Researcher: What surface does this 63-residue minibinder cover on its target, an antibiotic biosynthesis monooxygenase from Eubacteriales?

The target sequence is: MIVTIAKQVIRSEFLDTYHALAKELAEASRAEPGCVGYRSVQSEEDSRVHLFIECWKDQNAIDFHVATEHFTRIVPQFSAMFEDEEVVKRYRVCT

The starting binder is: SKEERVEALKDLLEEIAEEGIKDEKDEALVDYLEGNIEDFTEDQLEQAREVMSKIMEKVFAEQ

Predicted complex (target, then binder):
């Protein structure tokens, strides 16, 4: 199992639009065959800071995810909303 | 029915493979789908169909 954590700091004027798109992305992504979990979370300390916390069965599941309609439509829209450069980290589940 | 959707998608996968897949990531996706599609839910089959349609368009555009 693979966990992806994507940190996105969102310009305040885009928060409402970002939340709507992130919700749609998460709902569609959770329906994917290899998705174990997919959530957008917002920092309690800085409302601009968000994480996508994603859990995938394997690399094939991630490769399917990036080919989906919802990914290819929604994810490219986020870059214009970023306050800072996105940080993406991947982890292999060890327990 | 779900069984009819699975059979239709298997036929599509075979057609894509026969035409010749040049992109290695697309080839791996087709292999993944072939190995797992009988276990997909109806929602997962619809997402798989959408992914396969994109691969098919790419494969036939390269002809």
């Amino acid at each position: 199992m693979i966990v992806t954590i994507a940190k996105q700091v969102i310009r305040s004027e885009f928060l409402d639009t970002y939340h709507a798109l992130a919700k749609e992305l998460a709902e569609a992504s959770r329906a994917e065959p290899g998705c174990v979990g997919y959530r957008s979370v917002q920092s309690e300390e800085d409302s601009r800071v968000h994480l996508f916390i994603e859990c995938w069965k394997d690399q094939n599941a991630i490769d399917f995810h990036v080919a989906t309609e919802h990914f290819t439509r929604i994810v490219p829209q986020f870059s214009a909303m970023f306050e800072d450069e996105e940080v993406v980290k991947r982890y292999r589940v060890c327990t | 029915s779900k069984e009819e959707r699975v059979e239709a998608l298997k036929d599509l996968l075979e057609e894509i493979a026969e035409e010749g897949i040049k992109d290695e990531k697309d080839e791996a996706l087709v292999d993944y789908l072939e190995g797992n599609i009988e276990d997909f839910t109806e929602d997962q089959l619809e997402q798989a169909r959408e992914v396969m349609s994109k691969i098919m368009e790419k494969v036939f555009a390269e002809q």

Modeller: It covers two neighbouring stretches of the target. One runs from a helix into a loop, A28 to G34, and the other is mostly helical, N60 to T72. The binder faces them with its second and third helices and the loop between. All structures and outcomes here are computed, and none comes from a binding measurement.

Researcher: What does E50→K do in the binder's third helix?

Modeller: It is predicted to be harmful. E50 only grazes target E69, and the lysine variant has no reliable placement on the target. A positive charge near a glutamate looks reasonable, so the contacts do not explain this result.

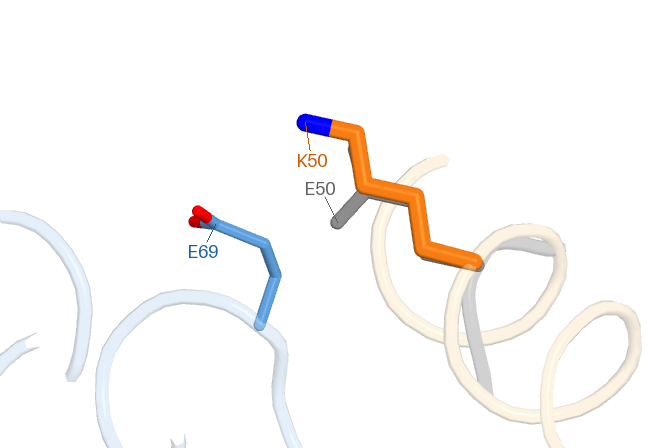
E50→K beside target E69, with the old side chain gray, the new one orange and the target blue. Only one of the repeated predictions is pictured each time, with dashes for its possible hydrogen bonds; the text goes by what most predictions agree on, which may be fewer bonds.

Researcher: And Q47→F, in the same helix?

Modeller: That change is predicted to be damaging. Q47 hydrogen-bonds to the backbone of target A28 and rests against A31, E32 and F64. Phenylalanine cannot make that bond, which may be why no convincing complex emerges.

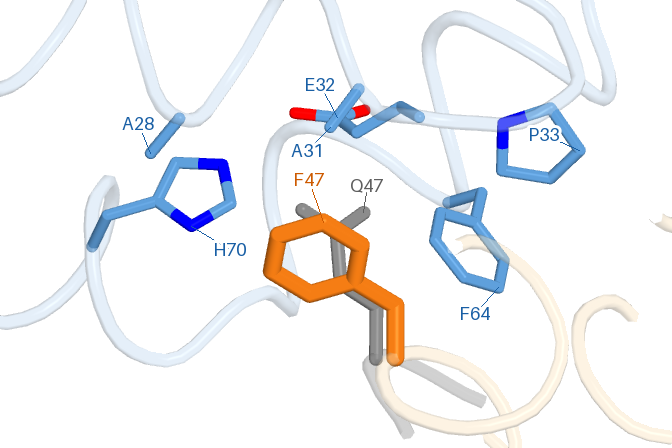
Q47→F among target A28, A31, E32, F64 and H70.

Researcher: What about Q44→L, a turn earlier?

Modeller: Leucine is predicted to be harmful. Q44 lies against target E32 and P33, and replacing it leaves the binder's position uncertain. This end of the target helix may prefer a polar neighbour. The start remains the running best.

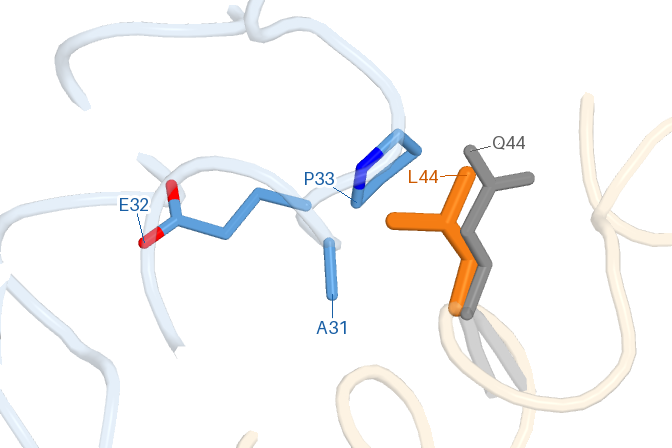
Q44→L laid onto the earlier pose, near target A31, E32 and P33.

Researcher: How does D43→E fare, early in the third helix?

Modeller: It is predicted to be advantageous and becomes the running best. D43 has no lasting target contact, whereas glutamate, one carbon longer, reaches target A31. Binder Q44 gains a hydrogen bond to the backbone of A31, and binder E50 settles against target E69, although binder Q47 loses its A31 contact. The extra reach plausibly seats the helix better.

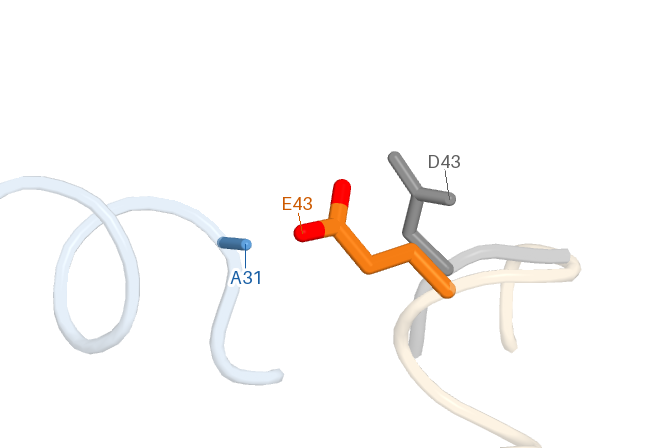
D43→E beside target A31.

Researcher: What happens with F40→S in the binder's loop?

Modeller: The change is predicted to be very damaging. F40 sits against target P33, and with serine the binder finds no dependable position. Aromatic rings pair well with proline, and serine is probably too small and polar to substitute.

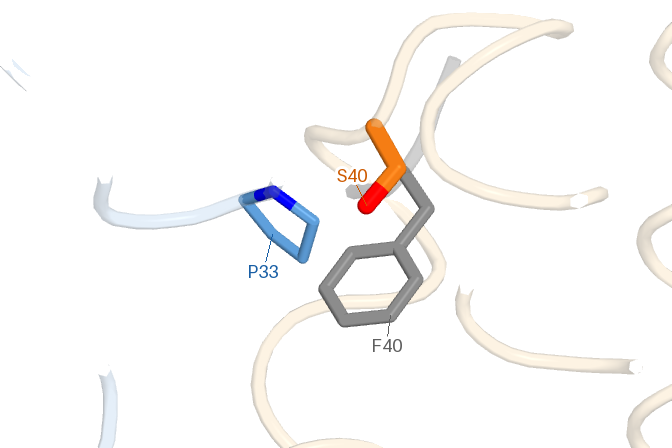
F40→S beside target P33.

Researcher: And Q47→Y?

Modeller: Tyrosine is predicted to be very harmful. The glutamine bonds to the backbone of target A28 while touching E32 and F64, but this variant cannot be placed with confidence. Tyrosine can donate a hydrogen bond, yet its rigid ring probably puts the donor in an unsuitable spot.

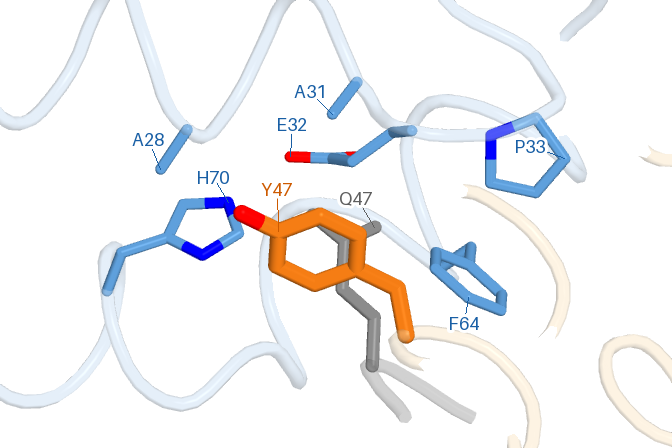
Q47→Y among target A28, A31, E32, F64 and H70.

Researcher: What does L29→G do in the second helix?

Modeller: It is predicted to be severely damaging. L29 covers target D63 and F64, and without it no clear binding arrangement appears. Glycine removes the nonpolar side chain and tends to loosen helices, so either effect could contribute.

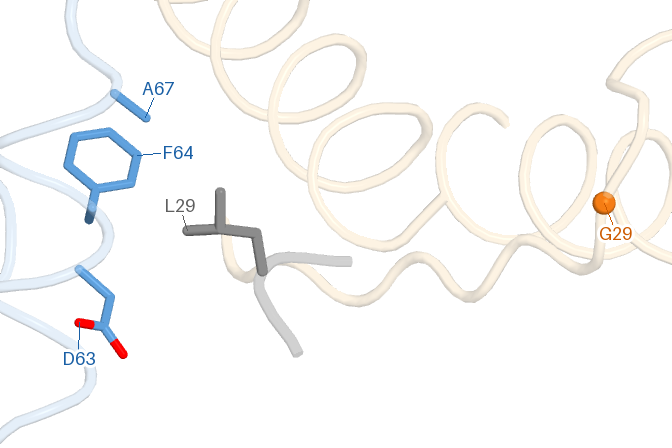
L29→G laid onto the earlier pose, near target D63, F64 and A67.

Researcher: How about Q44→I?

Modeller: This variant is predicted to be very harmful. Q44 now bonds to the backbone of target A31, besides touching E32 and P33. Isoleucine's branched side chain has no hydrogen-bond donor, a likely reason the docking becomes uncertain.

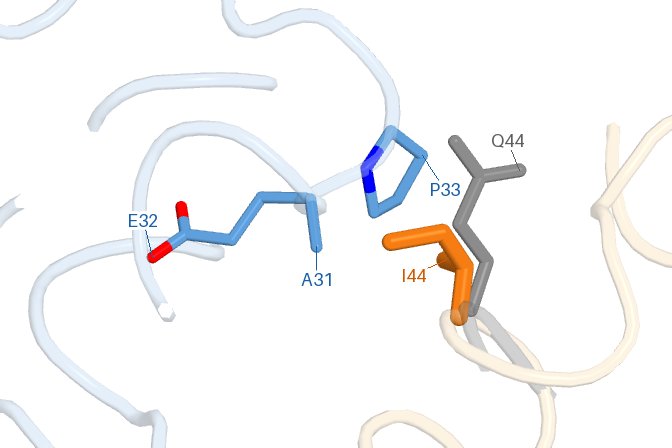
Q44→I laid onto the earlier pose, near target A31, E32 and P33.

Researcher: What does E50→K do with E43 in the binder?

Modeller: Here it is predicted to be helpful, and it is carried forward. In the running best, E50 presses against target E69, putting two negative charges close together. Lysine keeps the contact and presumably relieves the repulsion. The two lysine variants differ only at binder position 43, so the value of this change depends on its background.

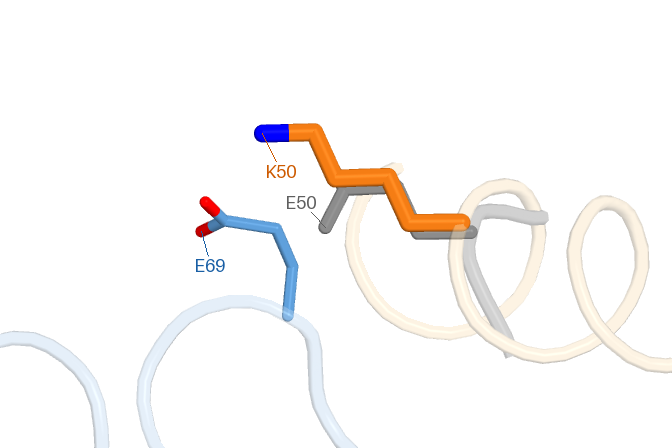
E50→K beside target E69.

Researcher: And lysine a turn away, Q47→K?

Modeller: That is predicted to be very damaging. Lysine touches target A28, A31, F64 and H70, and binder A48 gains contact with target F64. However, glutamine's bond to the A28 backbone disappears, as does the bond from binder Q44 to target A31. Packing apparently cannot make up for those hydrogen bonds.

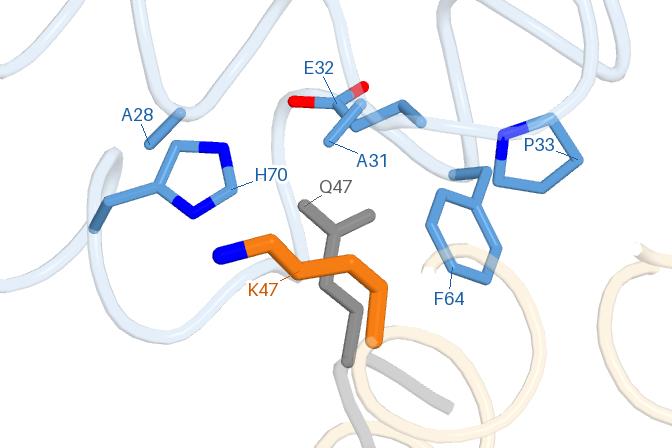
Q47→K among target A28, A31, E32, F64 and H70.

Researcher: What comes of Q44→D?

Modeller: Aspartate is predicted to be severely harmful, leaving no trustworthy pose. It is shorter than glutamine, cannot donate the bond to target A31, and would bring negative charge near target E32. Polarity alone seems insufficient here.

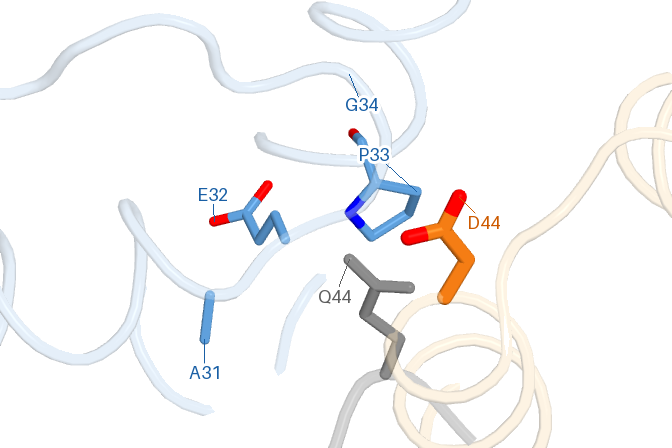
Q44→D near target A31, E32, P33 and G34.

Researcher: Farther along the third helix, what about K54→M?

Modeller: It is predicted to be tolerated, with about the same standing, so the running best keeps K54. Lysine hydrogen-bonds to target T72, while methionine just brushes target A67, E69 and T72. That bond appears to contribute little.

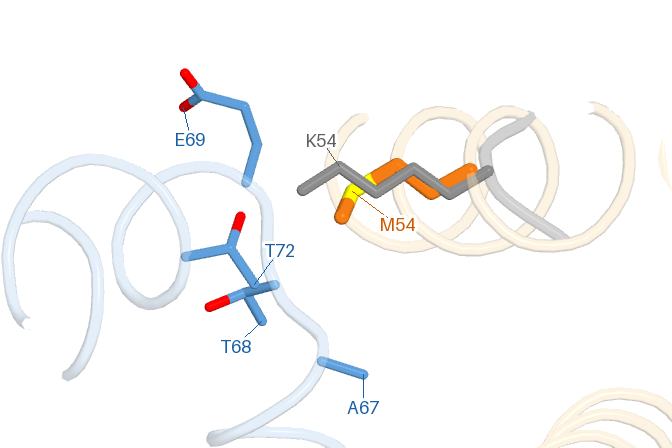
K54→M near target A67, T68, E69 and T72.

Researcher: And F60→K, near the binder's C-terminus?

Modeller: This change is predicted to be advantageous and joins the running best. Neither residue makes sustained contact with the target, so the interface offers no explanation. Lysine may simply suit a solvent-facing helix position better.

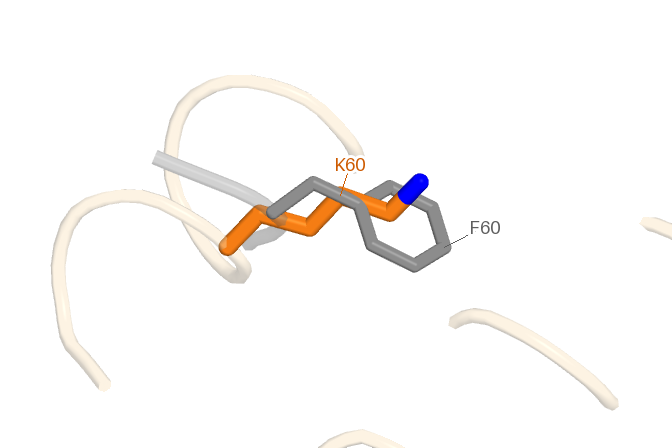
F60→K, with no target residue close enough to be drawn.

Researcher: How does Q44→L fare on this background?

Modeller: It is predicted to be very damaging, and again the binder has no settled placement. Leucine is close to glutamine in size but lacks the amide that bonds to target A31 beside E32 and P33. Filling the space is probably not enough.

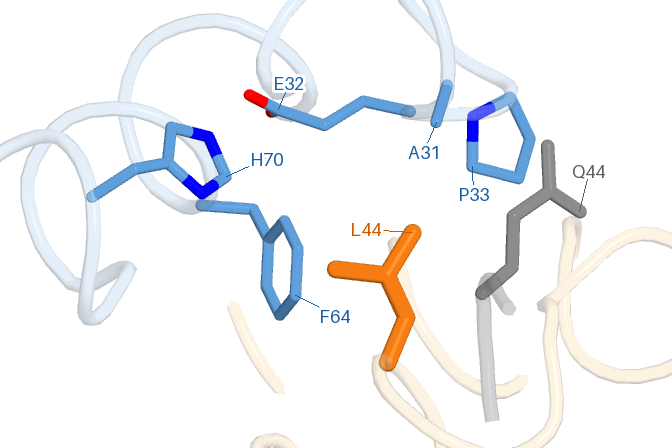
Q44→L near target A31, E32, P33, F64 and H70.

Researcher: What about A48→E in the third helix?

Modeller: Glutamate there is predicted to be very harmful. A48 lies just within reach of target F64, and the variant yields no credible complex. A longer, charged side chain would probably crowd that ring and be poorly hydrated.

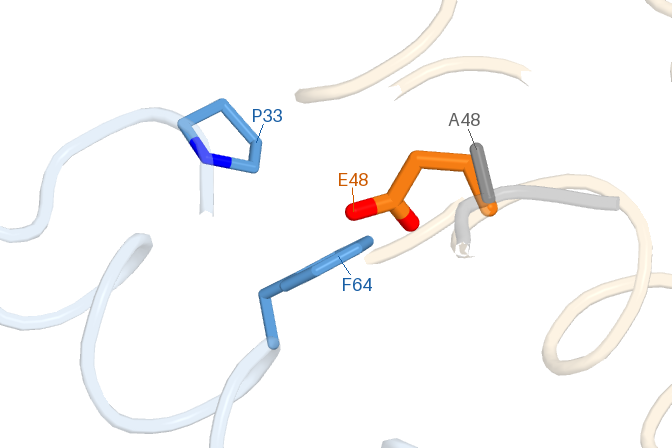
A48→E laid onto the earlier pose, near target P33 and F64.

Researcher: And L33→V in the binder's second helix?

Modeller: Valine is predicted to be helpful, giving a new running best. Both side chains rest on target F64, but with valine, binder A48 also closes against that ring. The smaller residue may let the two helices fit around it more snugly.

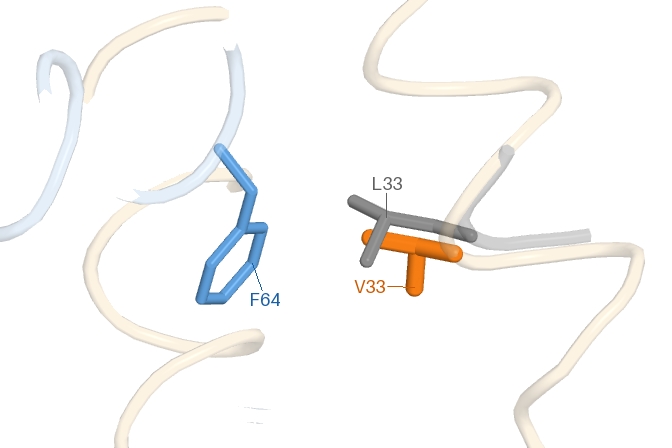
L33→V beside target F64.

Researcher: What happens on restoring aspartate with E43→D?

Modeller: The reversal is predicted to be severely damaging. Aspartate scarcely reaches target A31. Binder Q44 and Q47 lose their bonds to the target backbone, and binder K50 loses target E69, although Q47 regains contact with A31. As the charge is unchanged, glutamate's length seems to support the neighbouring contacts.

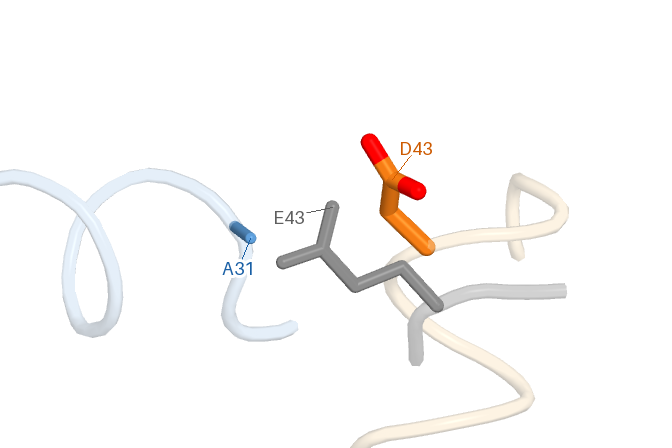
E43→D beside target A31.

Researcher: And Q44→I, with V33, K50 and K60 now in the binder?

Modeller: It is still predicted to be very harmful. Glutamine's bond to target A31 and its contacts with E32 and P33 give way to an uncertain pose. The intervening changes do not appear to lessen the need for the amide.

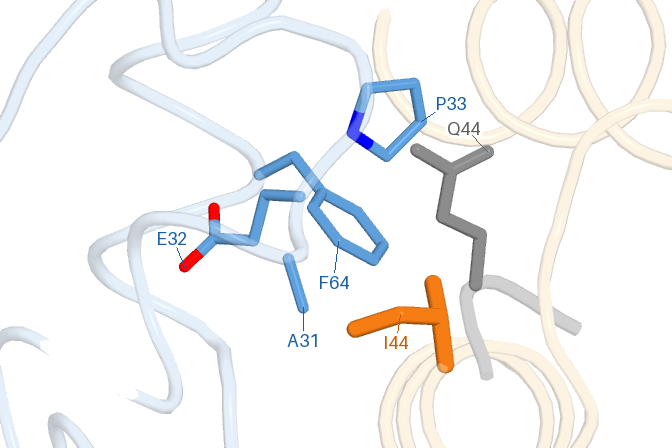
Q44→I near target A31, E32, P33 and F64.

Researcher: What does Y32→Q do in the second helix?

Modeller: That change is predicted to be very damaging. In the running best, Y32 hydrogen-bonds to the backbone of target P33 and lies against target N60 and F64. The variant has no reliable docking, probably because glutamine offers neither the ring's surface nor its reach.

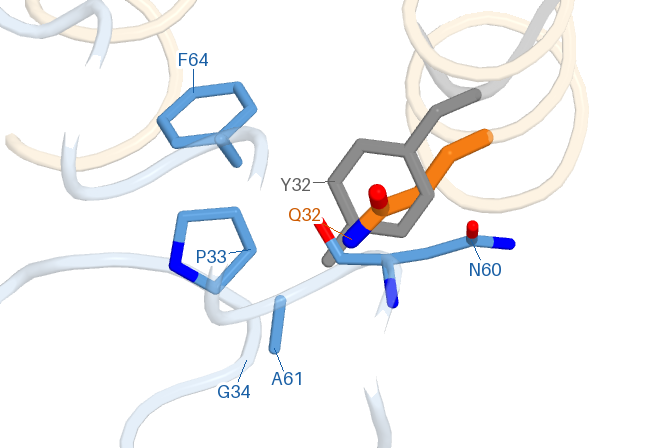
Y32→Q among target P33, G34, N60, A61 and F64.

Researcher: Which design is best overall?

Modeller: The one carrying L33→V/D43→E/E50→K/F60→K. It is predicted to be far better than the start, with a confidently modelled interface.

Its sequence is: SKEERVEALKDLLEEIAEEGIKDEKDEALVDYVEGNIEDFTEEQLEQARKVMSKIMEKVKAEQ

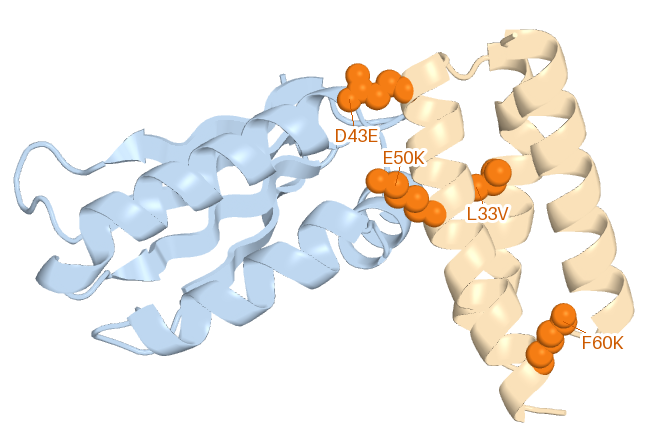
The whole final complex, with the target pale blue, the binder pale orange and side chains that differ from the start as orange spheres.

Researcher: So what does this target want from a binder?

Modeller: The predictions favor glutamines at binder positions 44 and 47, bonding to the backbone of target A31 and A28 respectively, supported by glutamate at 43. They favor a largely nonpolar cradle for target F64, made of binder L29, Y32, V33, A48 and V51, though V51 is never varied. Aromatic rings suit binder positions 32 and 40, beside target P33. Lysine at 50 suits target E69 once binder E43 is present. Binder position 54 accepts lysine or methionine, and 60, away from the interface, does better with lysine than phenylalanine.

In the binder, the predictions argue against replacing either interface glutamine, shortening E43, giving up the side-chain bulk of L29, Y32 or F40, and putting glutamate at 48 next to the target's F64 ring.